# Substitutions in a nanobody designed against acylphosphatase

The target, acylphosphatase: MNTYKLIVTGRVQKVGYRRFVIEMAETLGYRGYVKNTTDGNVEVVINASYEEDLEFFISKLYDGSMFSHVEDVTCQKIDSCIFRSFEKRS

The starting nanobody, numbered sequentially along the chain: QVQLVESGGGLVQPGGSLRLSCAASGFEELPVDVLELGWFRQAPGQGLEAVAAINLLFDFSYYADSVKGRFTISRDNSKNTLYLQMNSLRAEDTAVYYCAADVRGRYRPRSRVLYWGQGTLVTVSS

Structure prediction before any mutation:
């Protein structure tokens, strides 16, 4: 089980984007968290065992909400932290 | 041919209610997925403002802060119709209301296109 930090850039704050990520992650069974960053981006951290699951999750991050526009998603593997649920963090 | 046709606009007094409808058609003829349906509005001399949307894949709704608790978005899947129930209307709700559909190519998941209706005017005035 690996832990990945994803940074979503674009028009992604105050447009329902975190709500979209939470609902998508809960429905699809992903665990981790989502939060706004101070520089106007969205940070998403997830657990994934397989590269296919990570790639699928990233593809869904690009869908977003009707009011949002995703320009890019960067991905970094980070030190392992196992989550039991998917949470909104401030 | 893709169409979004709004109806239900009109003149209403402050504190009153209206229900807007949007009939959607023609999407089945295209290789696309409809991701969300929603409402935008534009008041005279103002930019376009997001109002409310429904995500069709995950079945959740969300609202602009200015309308939370007063407006309810809903849909009837059997008739491909989107609704906006507007209660406790205020003068600042006066705008042209547009139905929109957010779609992507079925085989191009990063291509997104918004389709728009013609708009329906809502006037809230004494």
């Amino acid at each position: 089980m690996n832990t990945y930090k994803l940074i979503v850039t674009g028009r992604v704050q105050k447009v329902g984007y975190r709500r979209f990520v939470i609902e998508m992650a809960e429905t699809l069974g992903y665990r981790g968290y989502v939060k706004n960053t101070t520089d106007g981006n969205v940070e998403v951290v997830i657990n994934a065992s397989y590269e296919e699951d990570l790639e699928f999750f990233i593809s869904k991050l690009y869908d977003g909400s009707m009011f949002s526009h995703v320009e890019d998603v960067t991905c970094q593997k980070i030190d392992s932290c196992i989550f039991r649920s998917f949470e909104k963090r401030s | 041919q893709v169409q979004l046709v709004e109806s239900g606009g009109g003149l209403v007094q402050p504190g009153g209610s209206l229900r807007l409808s949007c009939a959607a058609s023609g999407f089945e003829e295209l290789p696309v997925d409809v991701l969300e349906l929603g409402w935008f509005r534009q008041a005279p001399g103002q930019g376009l403002e997001a109002v409310a949307a429904i995500n069709l894949l995950f079945d959740f709704s969300y609202y602009a802060d200015s309308v939370k608790g007063r407006f309810t978005i809903s849909r009837d899947n059997s008739k491909n119709t989107l609704y906006l129930q507007m209660n406790s209307l205020r003068a600042e709700d006066t705008a042209v209301y547009y139905c929109a559909a957010d779609v992507r190519g079925r085989y191009r998941p990063r291509s997104r296109v918004l389709y728009w209706g013609q708009g329906t005017l809502v006037t809230v005035s004494s």

All structures and outcomes described here were predicted by computation, and none was measured in an experiment.

## 1. R112→F

This CDR3 substitution had essentially no predicted effect, so the starting design remained the baseline. The binder's arginine had hydrogen-bonded to the backbone of target D63 and S65, whereas phenylalanine lay against target Y62 and D63. The new packing may have roughly compensated for the lost bonds.

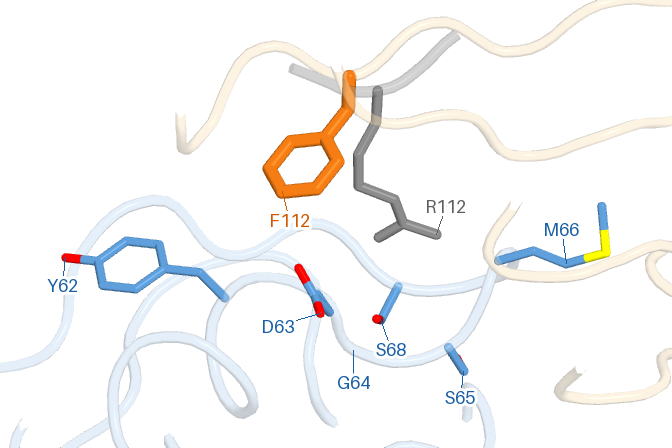
R112→F near target Y62, D63, S65 and M66, with the old side chain in gray, the new one in orange and target residues in blue. The close-ups each come from a single predicted structure, whose polar contacts are dashed; the description keeps to bonds found in a majority of the models.

## 2. L35→I

The calculation disfavored L35→I in CDR1. Leucine had rested against target D63, while isoleucine made no consistent contact with the target. The two are the same size, but isoleucine branches closer to the backbone, which probably made it a poorer shape for reaching D63.

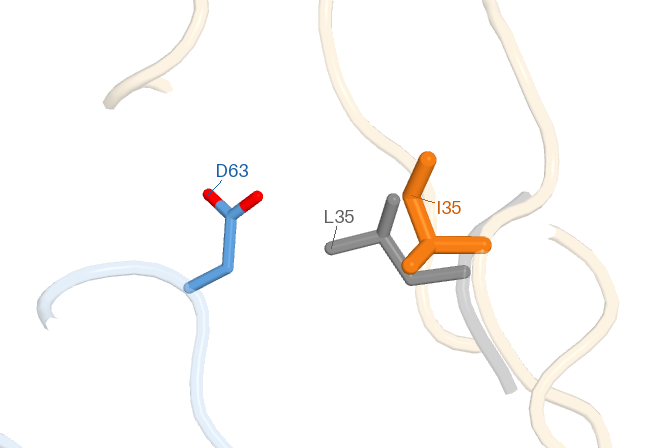
L35→I beside target D63.

## 3. F60→R

In CDR2, F60→R was predicted to diminish binding sharply. The ring had lain against R19, F20 and E23 on a target helix, and with arginine the binder could not be placed reliably. Losing a flat, nonpolar surface was a likely cause, though there were no dependable new contacts to inspect.

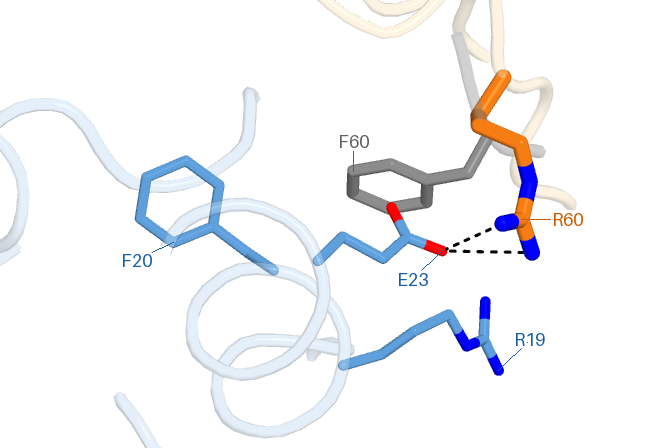
F60→R with target R19, F20 and E23.

## 4. R104→Y

The predicted effect of R104→Y in CDR3 was negative. Arginine had formed a salt bridge with target D63 while sitting near the like charge of target K60. Tyrosine touched D63 and hydrogen-bonded to its backbone, but could not pair with its charge. The salt bridge was apparently worth more than the new contacts and the relief from repulsion.

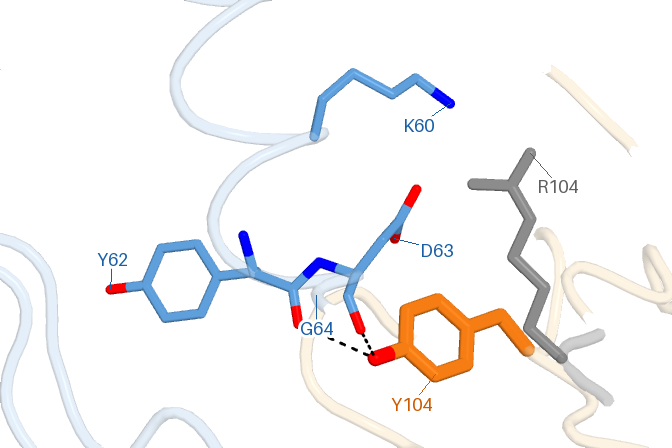
R104→Y among target K60, Y62, D63 and G64.

## 5. L37→Q

The calculation was indifferent to L37→Q in CDR1, and the baseline kept its leucine. Both side chains only grazed target M66, so the added polarity probably had little to disturb at the interface.

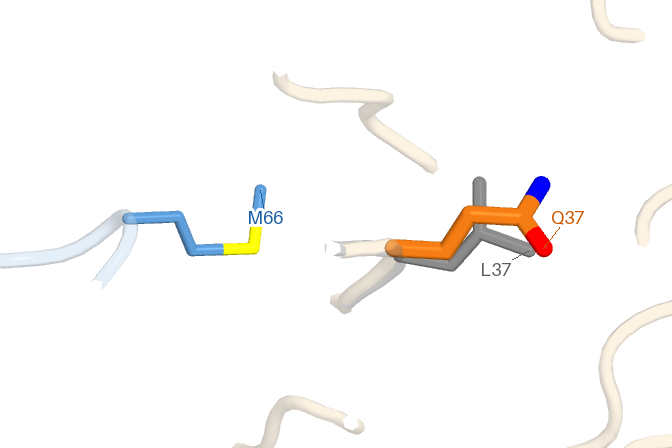
L37→Q near target M66.

## 6. N55→I

N55→I in CDR2 was strongly disfavored by the calculation. Asparagine had only brushed target F20, yet the variant had no trustworthy binding arrangement. So slight a contact did not explain the loss. Asparagine often helps shape loops, and it may have done so here.

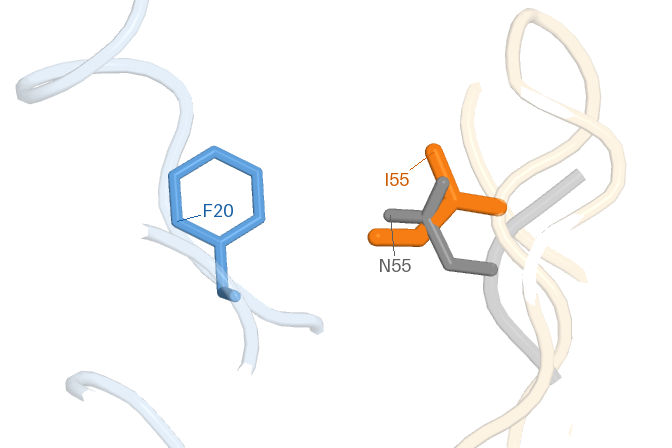
N55→I near target F20.

## 7. F60→E

F60→E had a large negative predicted effect. The ring that had covered target R19, F20 and E23 was gone, and the binder's placement became uncertain. Both positive and negative side chains had now failed at this CDR2 position, suggesting that this patch needed nonpolar packing despite its charged residues.

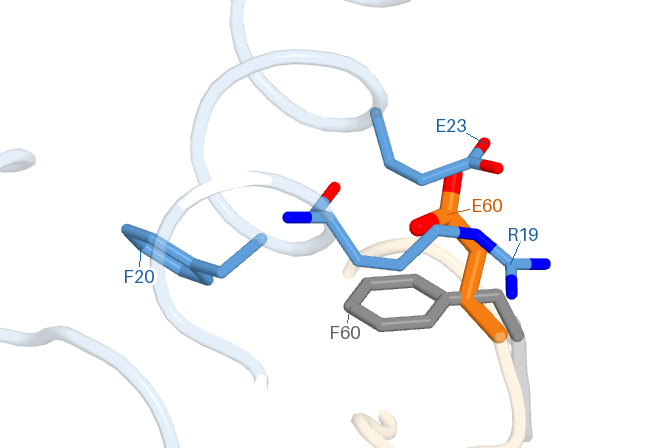
F60→E overlaid on the earlier design's pose, with target R19, F20 and E23.

## 8. L114→F

In CDR3, L114→F was predicted to boost binding, and the variant became the new baseline. Both leucine and phenylalanine pressed against target M66, so the gain involved no new partner. Methionine's flexible, sulfur-containing side chain often sits well against aromatic rings, and the broader ring may have fitted it more closely.

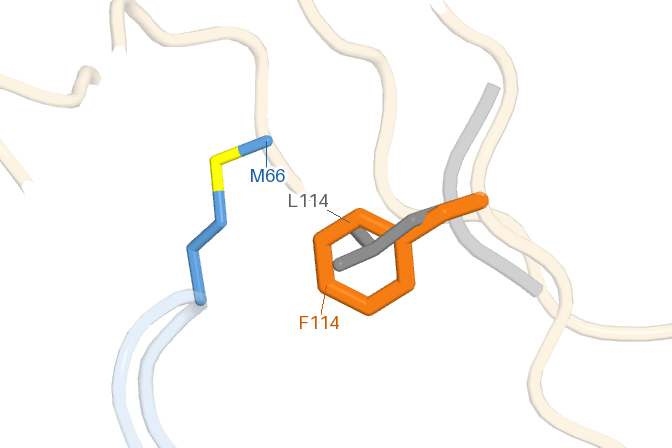
L114→F beside target M66.

## 9. F58→Y

Adding a hydroxyl in CDR2 through F58→Y left predicted binding about level, and the baseline stood. Tyrosine stayed against target F20, M24 and T27 but lost L28. Elsewhere, binder L35 lost touch with target D63, and binder R112 was no longer near the like charge of target R11. These shifts may have offset one another.

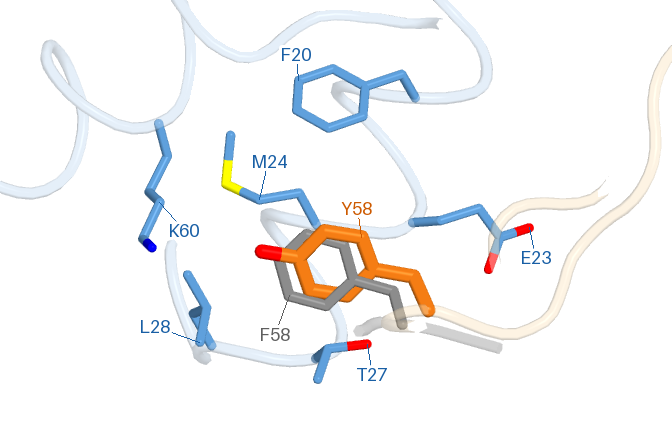
F58→Y with target F20, E23, M24, T27, L28 and K60.

## 10. F58→I

The calculation heavily disfavored F58→I. Isoleucine kept target M24 and T27 and picked up E23, but lost F20 and L28. The disturbance spread: binder F60 also lost target F20, binder F40 lost target F67, and binder S61 lost its backbone hydrogen bond to target R19.

Binder R112 gained a bond to the backbone of target D63, but binder K68 and R104 came near the like charges of target R19 and K60, respectively. Since tyrosine had given up L28 without harm, the likelier problem was losing an aromatic ring against F20, which may have helped seat the whole binder.

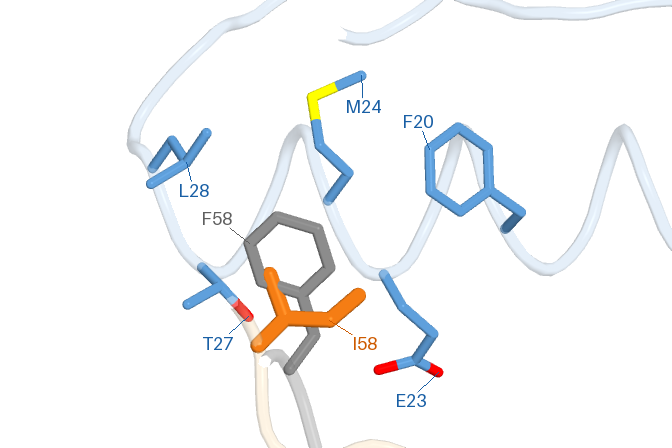
F58→I with target F20, E23, M24, T27 and L28.

## 11. D102→L

The predicted effect of D102→L in CDR3 was positive, and it joined L114→F in the baseline. Aspartate and leucine both contacted target M66, but leucine offered a nonpolar surface in place of a charge. That probably suited methionine better and avoided the cost of stripping water from a carboxylate.

Binder R112 also gained packing against target D63 and a hydrogen bond to its backbone, while leaving the vicinity of target R11. In exchange, binder R104 lost its bond to the D63 backbone and approached target K60, and binder S61 lost its backbone bond to target R19.

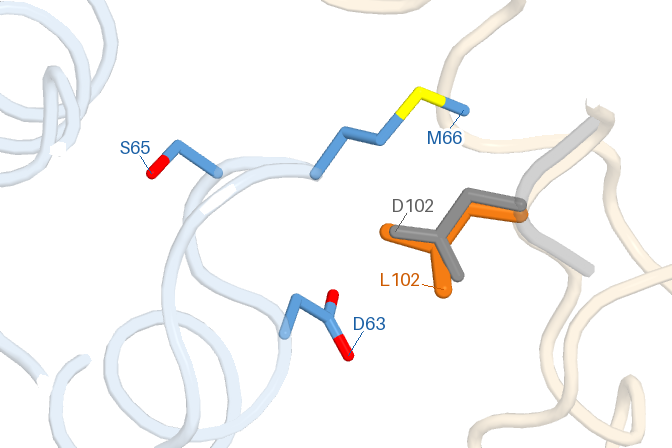
D102→L beside target D63, S65 and M66.

## 12. E36→L

E36→L in CDR1 was predicted to diminish binding greatly. Glutamate had nestled against target S65 and M66 and hydrogen-bonded to the M66 backbone. With leucine, no reliable complex emerged. Leucine's side chain cannot accept a hydrogen bond, so the substitution may have left a target backbone group without a partner.

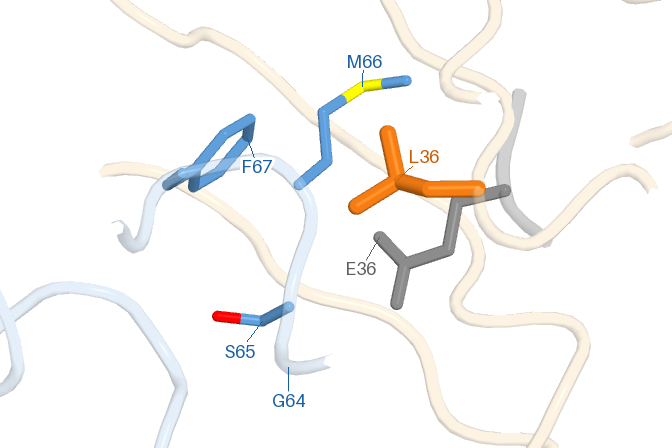
E36→L overlaid on the earlier design's pose, with target G64, S65, M66 and F67.

## 13. R112→K

R112→K in CDR3 had a strongly negative predicted effect. In this baseline, arginine hydrogen-bonded to the backbone of target D63, S65 and S68. Lysine kept the charge and still leaned on D63, but bonded to the backbone of target Y62 and D63.

Arginine's broad, forked tip may have spanned the target loop in a way lysine could not. That was at best a partial explanation, because phenylalanine, with no such bonds, had been tolerated in the starting design. Its ring packing or the different baseline might account for the contrast.

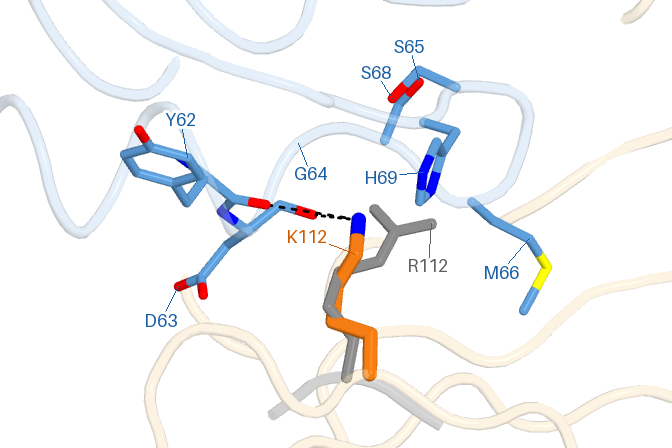
R112→K near target Y62, D63, S65 and S68.

## 14. R110→A

Trimming this CDR3 side chain with R110→A was disfavored by the calculation. Arginine had lain against target Y62, while alanine had no lasting contact with the target. A long, positively charged side chain can pair well with an aromatic ring, and alanine was presumably too short to reach it.

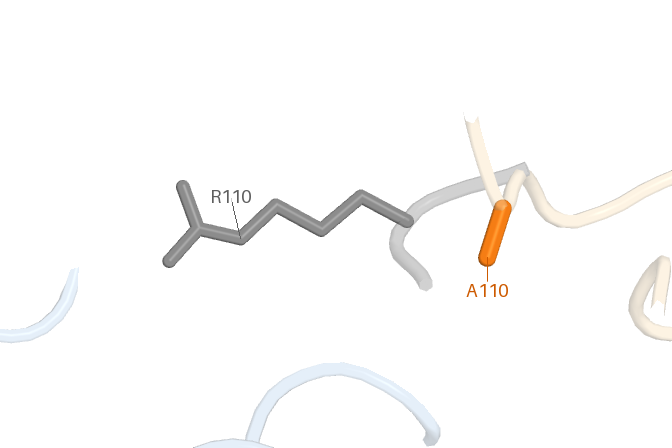
R110→A, with the old binder overlaid on the new pose.

## 15. F58→Y

On the baseline that now included D102→L, F58→Y was predicted to boost binding and was carried forward. Tyrosine again lost target L28, but retained F20, E23, M24 and T27, and this time binder L35 stayed against target D63. No new contact explained the gain. The two F58→Y variants differed only at binder position 102, suggesting that a change in CDR3 altered the value of one in CDR2.

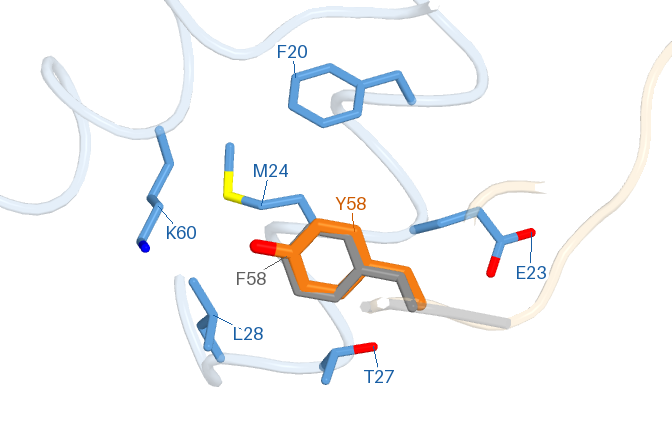
F58→Y among target F20, E23, M24, T27, L28 and K60.

## 16. E36→L

With binder Y58 in place, E36→L was again strongly disfavored by the calculation. It removed the glutamate that touched target S65 and M66 and bonded to the M66 backbone, and the binder once more lacked a dependable placement. The repeat supported the inference that this polar contact mattered even after gains elsewhere.

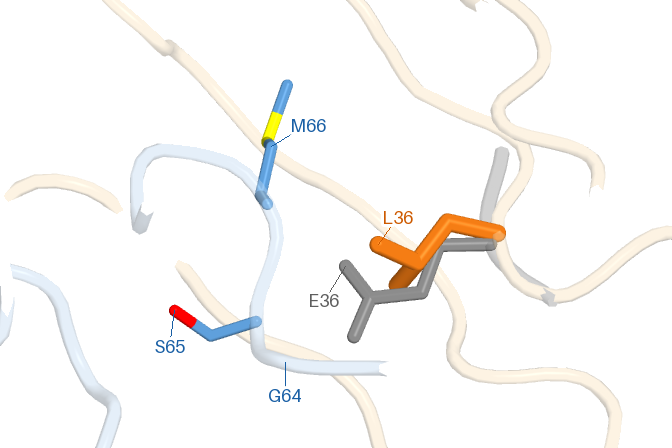
E36→L near target G64, S65 and M66.

## The resulting design

The best design was F58→Y + D102→L + L114→F. The calculation favored it over the start by a wide margin, and its interface was predicted with confidence.

Its sequence: QVQLVESGGGLVQPGGSLRLSCAASGFEELPVDVLELGWFRQAPGQGLEAVAAINLLYDFSYYADSVKGRFTISRDNSKNTLYLQMNSLRAEDTAVYYCAALVRGRYRPRSRVFYWGQGTLVTVSS

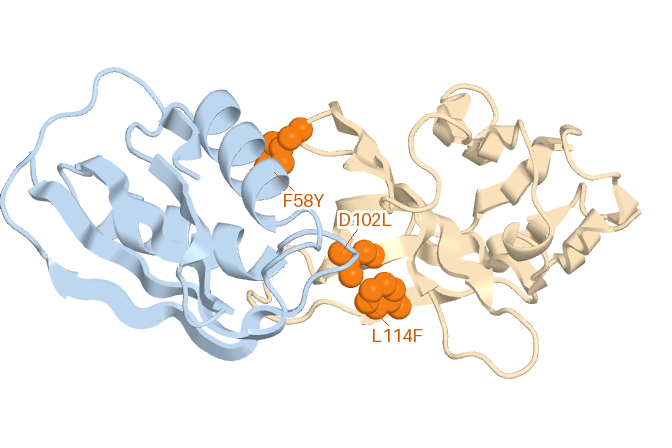
The whole final complex, with the target in pale blue, the binder in pale orange and the substituted Y58, L102 and F114 side chains as orange spheres.

## What this target wants from a binder

The predictions favored a largely nonpolar surface around target M66 and F67. Binder F40, A50, A53, Y62 and A100 lined this region, and leucine at 102 and phenylalanine at 114 each improved the design. The same target loop offered backbone hydrogen bonds, taken up by binder E36, Y62 and R112. Leucine near M66 was therefore favored at 102, where aspartate had only touched the target, and strongly disfavored at 36, where glutamate had bonded to it.

Along the target helix from R19 to T27, the calculation favored aromatic rings: phenylalanine at binder position 60 and, once L102 was present, tyrosine at 58. Around target Y62 and D63, it favored keeping binder L35 and R110 for packing and R104 for its salt bridge.

The largest predicted penalties came from either charge at binder position 60, isoleucine at 55 or 58, leucine at 36 and lysine at 112. Neither a similar side chain nor a marginal contact guaranteed that a substitution would be tolerated.